Client: What is the target, and where is its binding site?

Consultant: It is a stress-response A/B barrel domain-containing protein from Micrococcales, possibly just one domain of it. The site is mostly helical, with hydrophobic side chains set among charged and polar ones.

Client: The target sequence is: MAVFRFVPEFTSEQREHWMRLLRRLPEQIPELRGLSVGTDVLGGPASHEMAIVADFDDLEGLDAYNRHPAHQEVLRISGPVKASLATVDFEIPGES

The starting binder, a nanobody, is: EVQLVESGGGLVQAGGSLRLSCVASGITEELEYMAWYRQPPGNERDWVATISKFEINYADSVKGRFTVSRDNAKNTLYLQMNSLEPEDTATYYCWDFDYNIWGQGTLVTVSS

This is the structural model for those sequences.
């Protein structure tokens, strides 16, 4: 799970392009079982702008996702324009 | 079936220039997001450059020396490599994001 804030220079057109690439990842990466991408709907003082939730069978699948060229390209776009990133990687009981 | 075919590799002296081509076939639409990678002998495949509608990015080791471009009418991706160094010796691969496919590679050897 990851949550993002972006610098103002990241335009809405660039953000839509980045989201399109993200949503293609499940088709590229067999180990990526599910991907949810969403924009924050509350806008509170603690809110970030976007979240990604990615699902895997195990840590091997997570590692394959992290090393995959398609995921690396997504990181190359977001890296220079992220103002804040927080992550949590956790196991879901009965699935892991 | 979508295929990528690299060409233009060869032997060149240090300080020389070479232009690689990657021709895409079997596609029905323009390829929006493509990249060059290279694999030095005995090493892992390294990212070189990326080109899309919104961005062109280079690895720090090649900035100012390499230029990526494309001709959408010919479905061809180019890599212009100038001021070549022996460390640039590698098999160069093109890659397409949306299809997640690689070409066969073209060998570039830079002699001192």
């Amino acid at each position: 799970m990851a949550v993002f804030r972006f610098v103002p220079e990241f335009t809405s057109e660039q953000r839509e392009h980045w989201m399109r690439l993200l949503r293609r990842l499940p088709e590229q990466i067999p180990e990526l079982r599910g991907l949810s991408v969403g924009t924050d709907v509350l806008g509170g003082p603690a809110s970030h702008e976007m979240a990604i939730v990615a699902d895997f069978d195990d840590l091997e699948g997570l590692d394959a996702y992290n090393r995959h060229p398609a995921h690396q390209e997504v990181l190359r776009i977001s890296g220079p324009v992220k103002a804040s990133l927080a992550t949590v990687d956790f196991e879901i009981p009965g699935e892991s | 079936e979508v295929q990528l075919v690299e060409s233009g590799g060869g032997l060149v002296q240090a300080g020389g220039s070479l232009r690689l081509s990657c021709v895409a076939s079997g596609i029905t639409e323009e390829l929006e997001y493509m990249a060059w990678y290279r694999q030095p002998p005995g090493n892992e495949r390294d990212w070189v450059a990326t080109i899309s509608k919104f961005e062109i990015n280079y690895a720090d080791s090649v900035k100012g020396r390499f230029t990526v471009s494309r001709d959408n009418a010919k479905n061809t991706l180019y890599l212009q490599m100038n001021s070549l160094e022996p460390e640039d010796t590698a098999t160069y691969y093109c890659w397409d994001f949306d299809y997640n496919i690689w070409g066969q590679g073209t060998l570039v050897t830079v002699s001192s």

Consultant: Numbering runs sequentially along each chain, with no antibody scheme. The structures and outcomes are all predictions, with no measurements behind them. Each step mutates the best design so far, the parent.

Client: Step 1 combines T50S, E55F and N57H in CDR2. Thr50 hydrogen-bonds to the target's Glu73, Glu55 rests against its Ile77, and Asn57 has no stable contact. Are they likely to strengthen binding?

Consultant: Yes, likely, and this becomes the parent. Ser50 keeps the hydrogen bond, Phe55 lies against the target's Phe10, Gln14, His17 and Ile77, and His57 reaches its Arg76 and Ile77. The rings plausibly bury more surface, though no single mutation can take the credit.

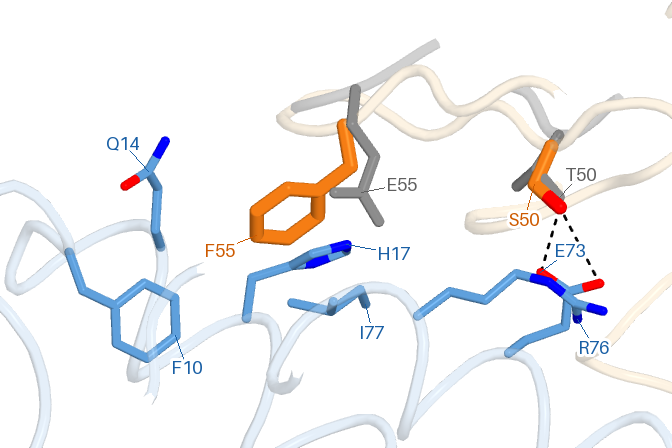
E55F and T50S near the target's Phe10, Gln14, His17, Glu73 and Ile77, with old side chains gray, new ones orange and target residues blue. Dashes in these pictures mark polar contacts in a single prediction; some don't hold up in repeat predictions, and the text doesn't count them.

Client: Step 2 is E30P in CDR1, where Glu30 has no lasting contact. Does it enhance binding?

Consultant: No, predicted binding is about unaltered. Pro30 also stays clear of the target, which may be why it matters little. The parent stays.

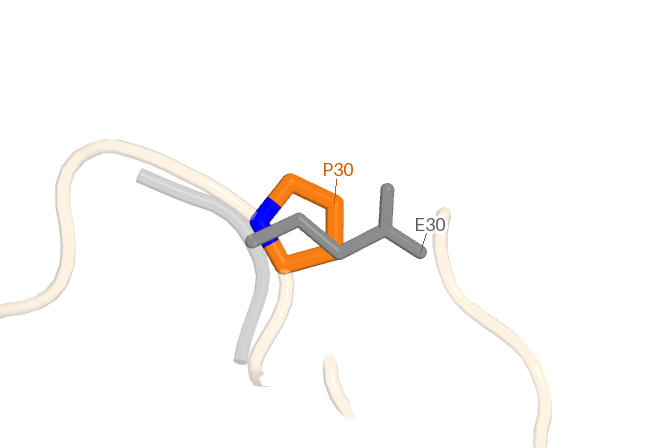
E30P, with no target residue close enough to draw.

Client: Step 3 makes S50R, D98R and N100V. Ser50 bonds to the target's Glu73. In CDR3, Asp98 forms a salt bridge with its Arg24 and backbone hydrogen bonds to Arg24 and Gln28, while Asn100 bonds to its His68. Do they reduce affinity?

Consultant: Yes, predicted affinity falls sharply, and no reliable complex emerges. Arg98 would face another positive charge, Val100 lacks a polar side chain, and Arg50 may be too large. Any could contribute.

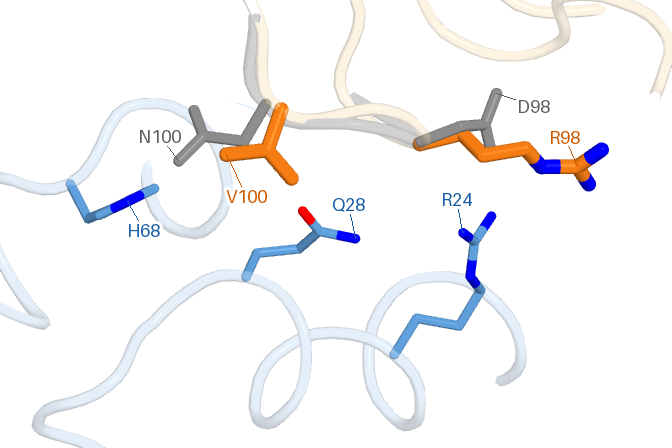
D98R and N100V overlaid on the parent's pose, near the target's Arg24, Gln28 and His68.

Client: Step 4 is Y99F. Tyr99 only grazes the target's Gln28. Is it likely to strengthen binding?

Consultant: No, it is probably neutral, and is not kept. Phe99 brushes Gln28 just as lightly, so the hydroxyl seems dispensable.

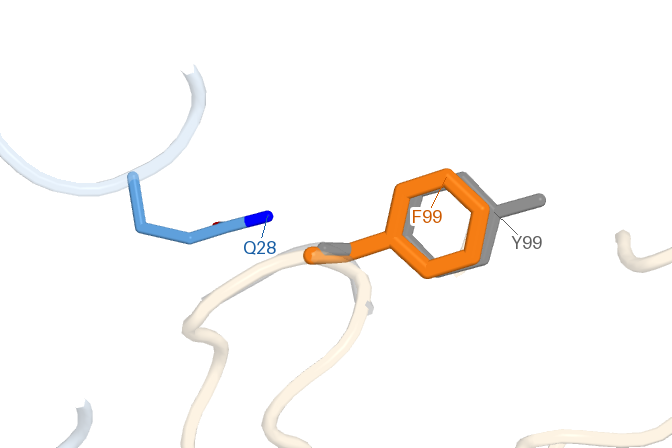
Y99F beside the target's Gln28.

Client: Step 5 is F55Q, replacing the ring that meets the target's Phe10, Gln14, His17 and Ile77. Does it enhance binding?

Consultant: No, it is predicted to reduce binding. Gln55 touches Ile77 and bonds to its backbone, but gives up the other partners. New polar contacts elsewhere apparently cannot replace the ring's broad coverage.

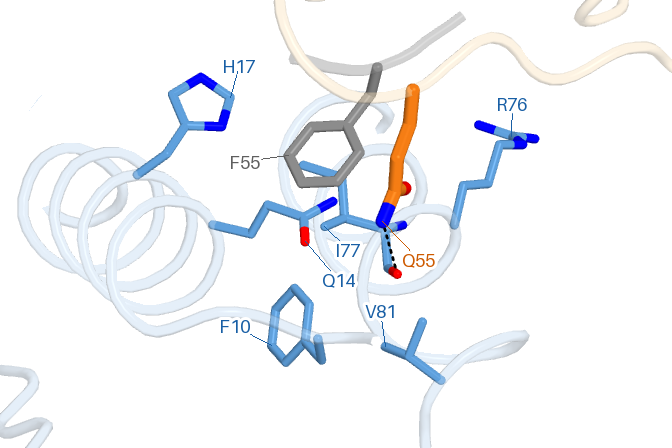
F55Q near the target's Phe10, Gln14, His17 and Ile77.

Client: Step 6 is S50D, at the serine bonded to the target's Glu73. Does it reduce affinity?

Consultant: Yes, predicted affinity decreases. The binder adopts a different pose, with Asp50 bonding to the target's His17 and forming a salt bridge with its Arg20. Repulsion from Glu73 probably disfavors the original arrangement.

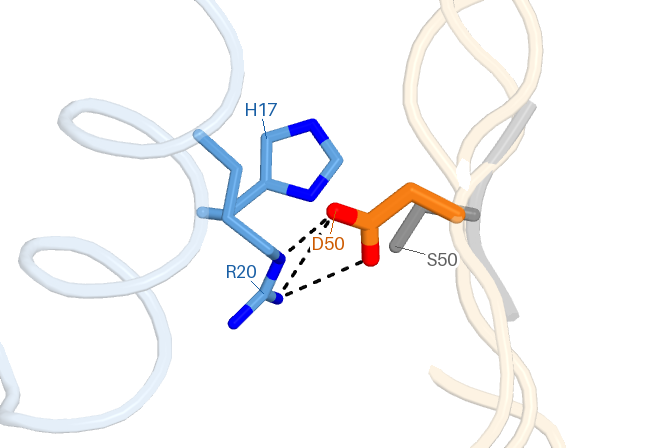
S50D near the target's His17 and Arg20, with the parent overlaid on the new pose.

Client: Step 7 combines S50F, S52Y and F55L. Ser50 bonds to the target's Glu73, Ser52 bonds to its His17, and Phe55 covers the patch around its Ile77. Are they likely to strengthen binding?

Consultant: No, they probably weaken it greatly, and the placement becomes uncertain. Two rings replacing serines may crowd the interface while leucine covers less, but these effects cannot be separated.

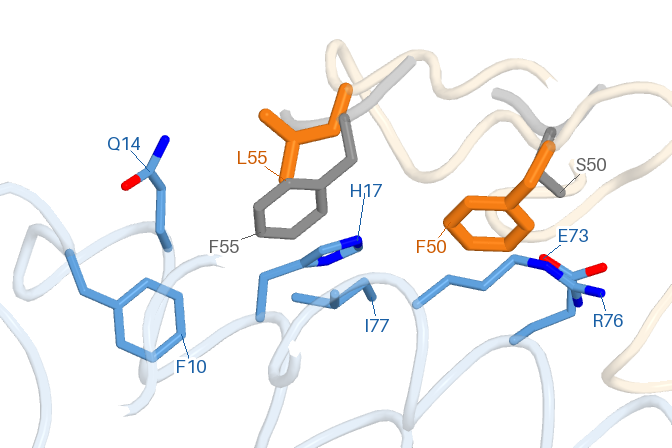
F55L and S50F overlaid on the parent's pose, near the target's Phe10, His17, Glu73 and Ile77.

Client: Step 8 makes E32D and Y33F in CDR1, plus F55E. Glu32 forms salt bridges with the target's Arg20 and Arg24. Tyr33 touches its Leu21, Glu73 and Ile77 and bonds to Glu73, and Phe55 also meets Ile77. Do they enhance binding?

Consultant: No, predicted binding is much reduced, with no dependable pose. Losing the ring at 55 is a suspect, given step 5, but the shorter acid and missing hydroxyl may contribute.

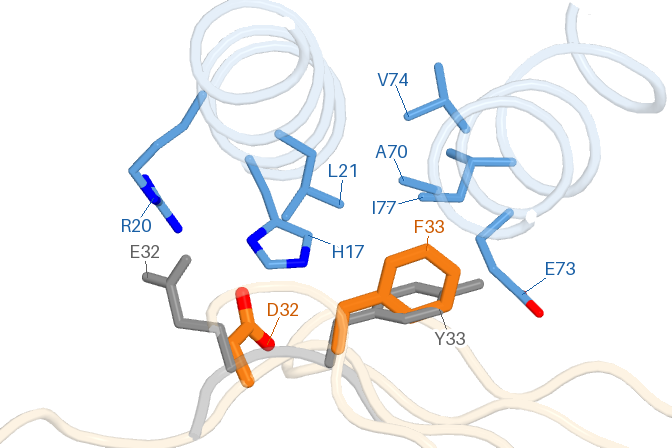
Y33F and E32D overlaid on the parent's pose, near the target's Arg20, Leu21, Glu73 and Ile77.

Client: Step 9 is E32S, A35Y and F55V. Glu32 pairs with those target arginines, Ala35 hardly reaches the target's Glu73, and Phe55 covers its usual patch. Do they reduce affinity?

Consultant: Yes, predicted affinity drops steeply, and the complex is poorly defined. The ring at 55 is gone again, serine cannot form salt bridges, and Tyr35 may lack room. The cause is unresolved.

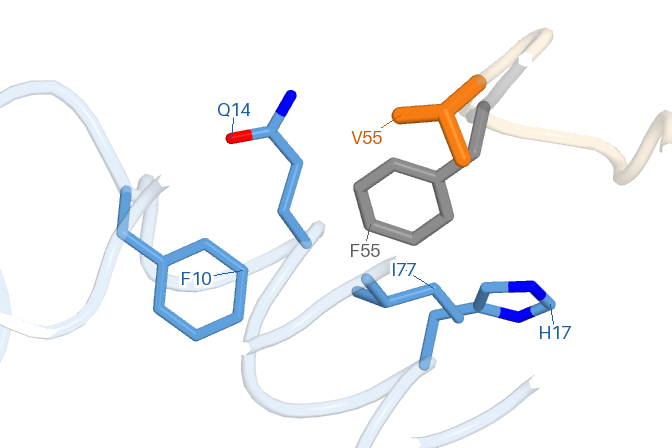
F55V overlaid on the parent's pose, near the target's Phe10, Gln14, His17 and Ile77.

Client: Step 10 combines F54Y, H57N and F97W. Phe54 lies on the target's Glu13, Gln14 and His17, and His57 on its Arg76 and Ile77. Phe97 sits against its Leu21, Leu25, Ala70 and Val74, with a backbone bond to Gln28. Are they likely to strengthen binding?

Consultant: No, they probably weaken it. Tyr54 keeps the same partners, but Asn57 only skims its own. Trp97 gains the target's Arg24 and a bond to the Ala70 backbone while losing Val74. Thinner contact at 57 or a poorer fit at 97 could be responsible.

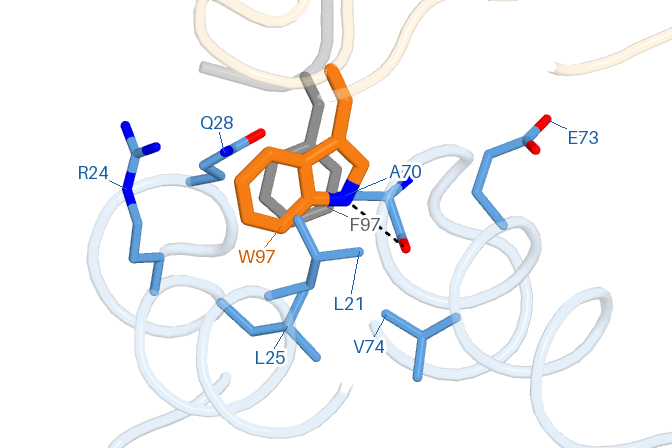
F97W among the target's Leu21, Arg24, Leu25, Ala70 and Val74.

Client: Step 11 is F55W, enlarging the ring on the target's Phe10, Gln14, His17 and Ile77. Does it enhance binding?

Consultant: No, predicted binding is essentially unaltered, so Phe55 stays. Trp55 trades the target's Phe10 for Trp18 and keeps the rest, suggesting that either ring suits this patch. The binder's Glu32 loses its salt bridges, while its Lys53 gains one with the target's Glu13.

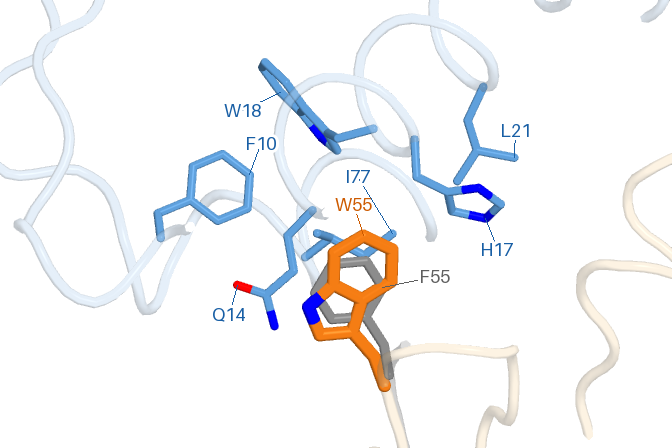
F55W near the target's Phe10, Gln14, His17, Trp18 and Ile77.

Client: Step 12 is Y33V. Tyr33 touches the target's Leu21, Glu73 and Ile77, and hydrogen-bonds to Glu73. Does it reduce affinity?

Consultant: No, predicted affinity increases, making this the new parent. Val33 still meets Leu21 and Glu73, although Glu73 loses hydrogen bonds from binder positions 33, 37 and 47. The binder's Glu32 now reaches Leu21, and its Phe97 reaches the target's Arg24. Perhaps a smaller side chain lets its neighbors settle better, but the contacts do not fully explain the gain.

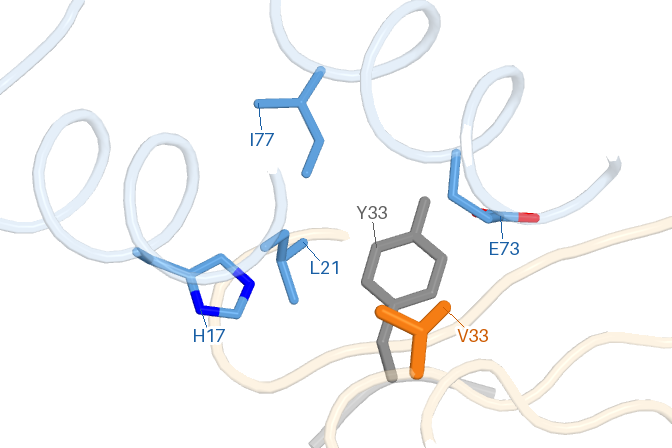
Y33V near the target's His17, Leu21, Glu73 and Ile77.

Client: Step 13 is E32M. Glu32 forms salt bridges with the target's Arg20 and Arg24 and touches its Leu21. Is it likely to strengthen binding?

Consultant: Yes, likely, and it is carried forward with Val33. Met32 lies against Leu21 and Arg24, while the binder's Phe97 adds contact with the target's Glu73, and Asn100 with its Gln28. Exposed salt bridges often contribute little, and methionine may sit more comfortably against leucine than glutamate does.

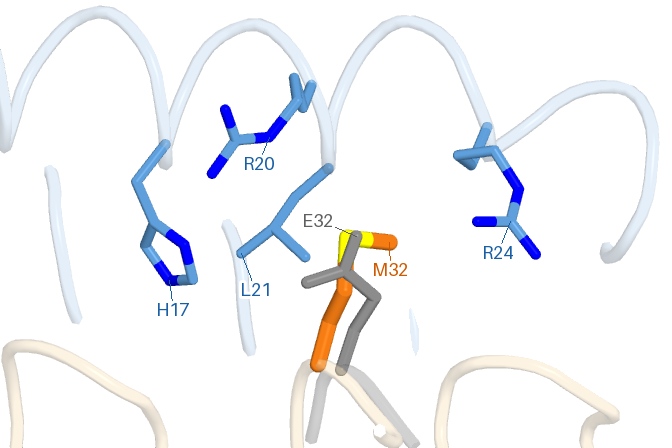
E32M near the target's Arg20, Leu21 and Arg24.

Client: Step 14 is W95V in CDR3. Trp95 spans the target's Pro69, Ala70 and Glu73. Does it enhance binding?

Consultant: No, it is predicted to reduce binding. Val95 makes no lasting contact, and the binder's Met32 and Phe97 both lose the target's Leu21. Valine seems too short to fill the space, and may unsettle nearby packing.

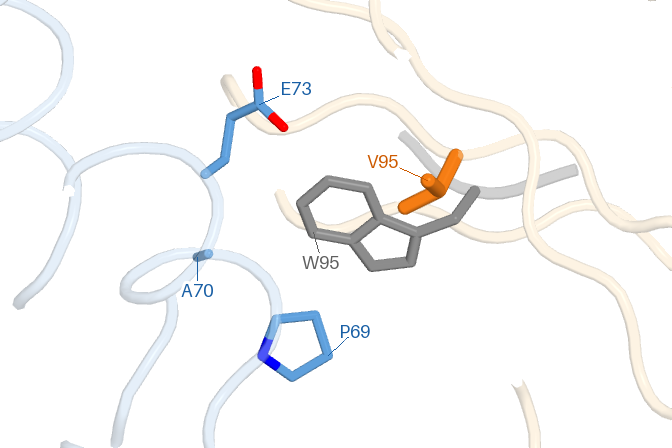
W95V beside the target's Pro69, Ala70 and Glu73.

Client: Step 15 makes M32L, F97T and D98Q. Met32 touches the target's Leu21 and Arg24, Phe97 nestles among its Leu21, Arg24, Leu25, Ala70 and Glu73, and Asp98 bonds to its Arg24 and Gln28. Do they reduce affinity?

Consultant: Yes, predicted affinity decreases. Leu32 meets Arg20 and Leu21 on the target, Thr97 makes only glancing contact, and Gln98 keeps the backbone bond to Gln28 but loses the salt bridge. Removing the ring is a plausible cause, though it is not isolated.

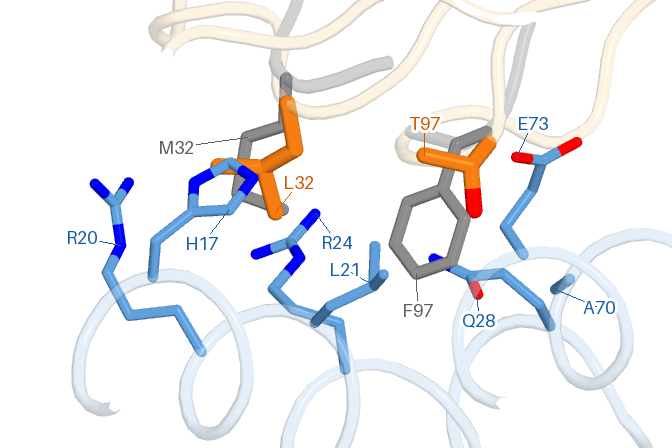
F97T and M32L near the target's Arg20, Leu21, Arg24 and Ala70.

Client: Step 16 is N100D. Asn100 rests on the target's Gln28 and bonds to its His68. Is it likely to strengthen binding?

Consultant: No, it is probably neutral, so Asn100 stays. Asp100 preserves both contacts and also rests on His68. Either similarly sized polar side chain appears to serve.

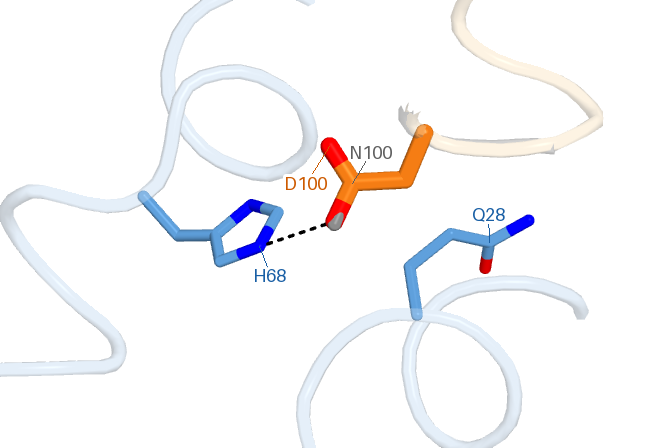
N100D beside the target's Gln28 and His68.

Client: Step 17 combines S50R, F54L and D98E. Ser50 bonds to the target's Glu73, Phe54 covers its Glu13, Gln14 and His17, and Asp98 bonds to its Arg24 and Gln28. Do they enhance binding?

Consultant: No, predicted binding is greatly reduced, without a credible pose. S50R recurs from step 3, which hints at crowding, but the lost ring and longer acid could also matter.

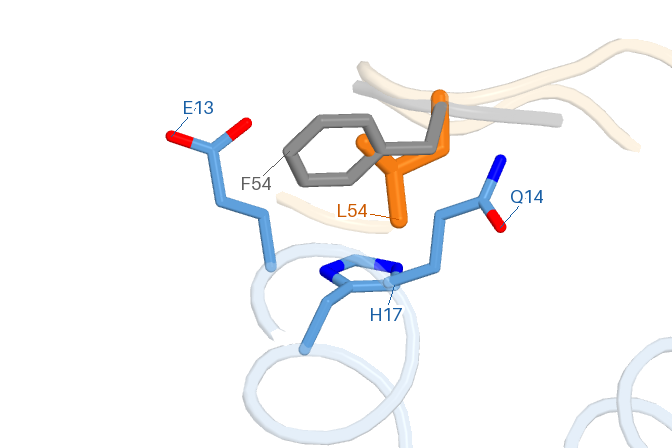
F54L overlaid on the parent's pose, near the target's Glu13, Gln14 and His17.

Client: Step 18 is M32D, replacing the methionine against the target's Leu21 and Arg24. Does it reduce affinity?

Consultant: No, predicted affinity holds steady, and the parent stays. Asp32 instead bonds to the target's His17 and forms a salt bridge with its Arg20. These contacts apparently offset the lost packing, so this position need not be hydrophobic.

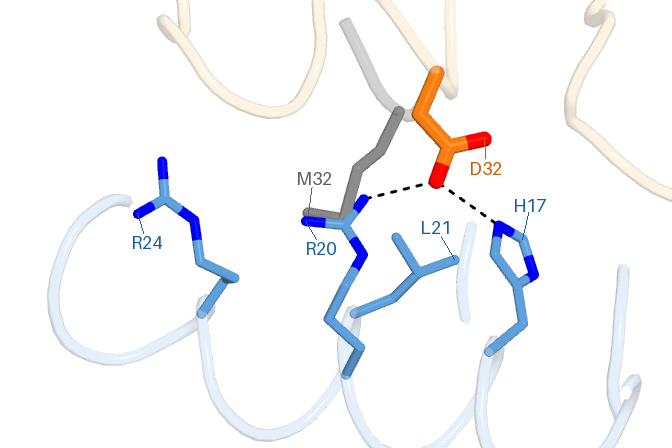
M32D near the target's His17, Arg20, Leu21 and Arg24.

Client: Which design is best overall?

Consultant: The one from step 13, carrying E32M, Y33V, T50S, E55F and N57H. It is predicted to bind far better than the starting nanobody, with a confidently modelled interface.

Its sequence is: EVQLVESGGGLVQAGGSLRLSCVASGITEELMVMAWYRQPPGNERDWVASISKFFIHYADSVKGRFTVSRDNAKNTLYLQMNSLEPEDTATYYCWDFDYNIWGQGTLVTVSS

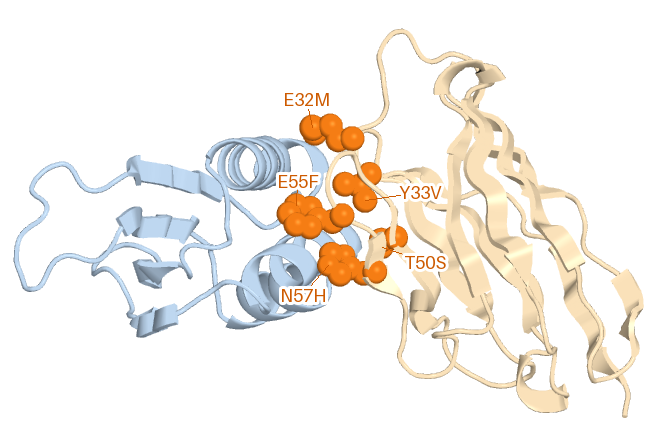
The final complex, with the target pale blue, the binder pale orange and side chains that differ from the start as orange spheres.

Client: What does this target want from a binder?

Consultant: The predictions favor aromatic coverage: Phe or Trp at binder position 55 over the target's Gln14, His17 and Ile77, and Trp95 over its Pro69, Ala70 and Glu73. The binder's Phe97, against the target's Leu21 and Leu25, and its Phe54 and His57 also carry the interface, though their mutations appear only in combinations.

Near the target's Leu21, they favor compact Val over Tyr at binder position 33, with Met or Asp beside it at 32. The favored polar contacts run from the binder's small, neutral Ser50 to the target's Glu73, from Asp98 to its Arg24, and from Asn or Asp at 100 to its His68.

They argue against removing the rings at binder positions 55 and 95, against an acid at 50 and, less certainly, against bulk there. Added hydrogen bonds and salt bridges do not reliably make up for lost packing.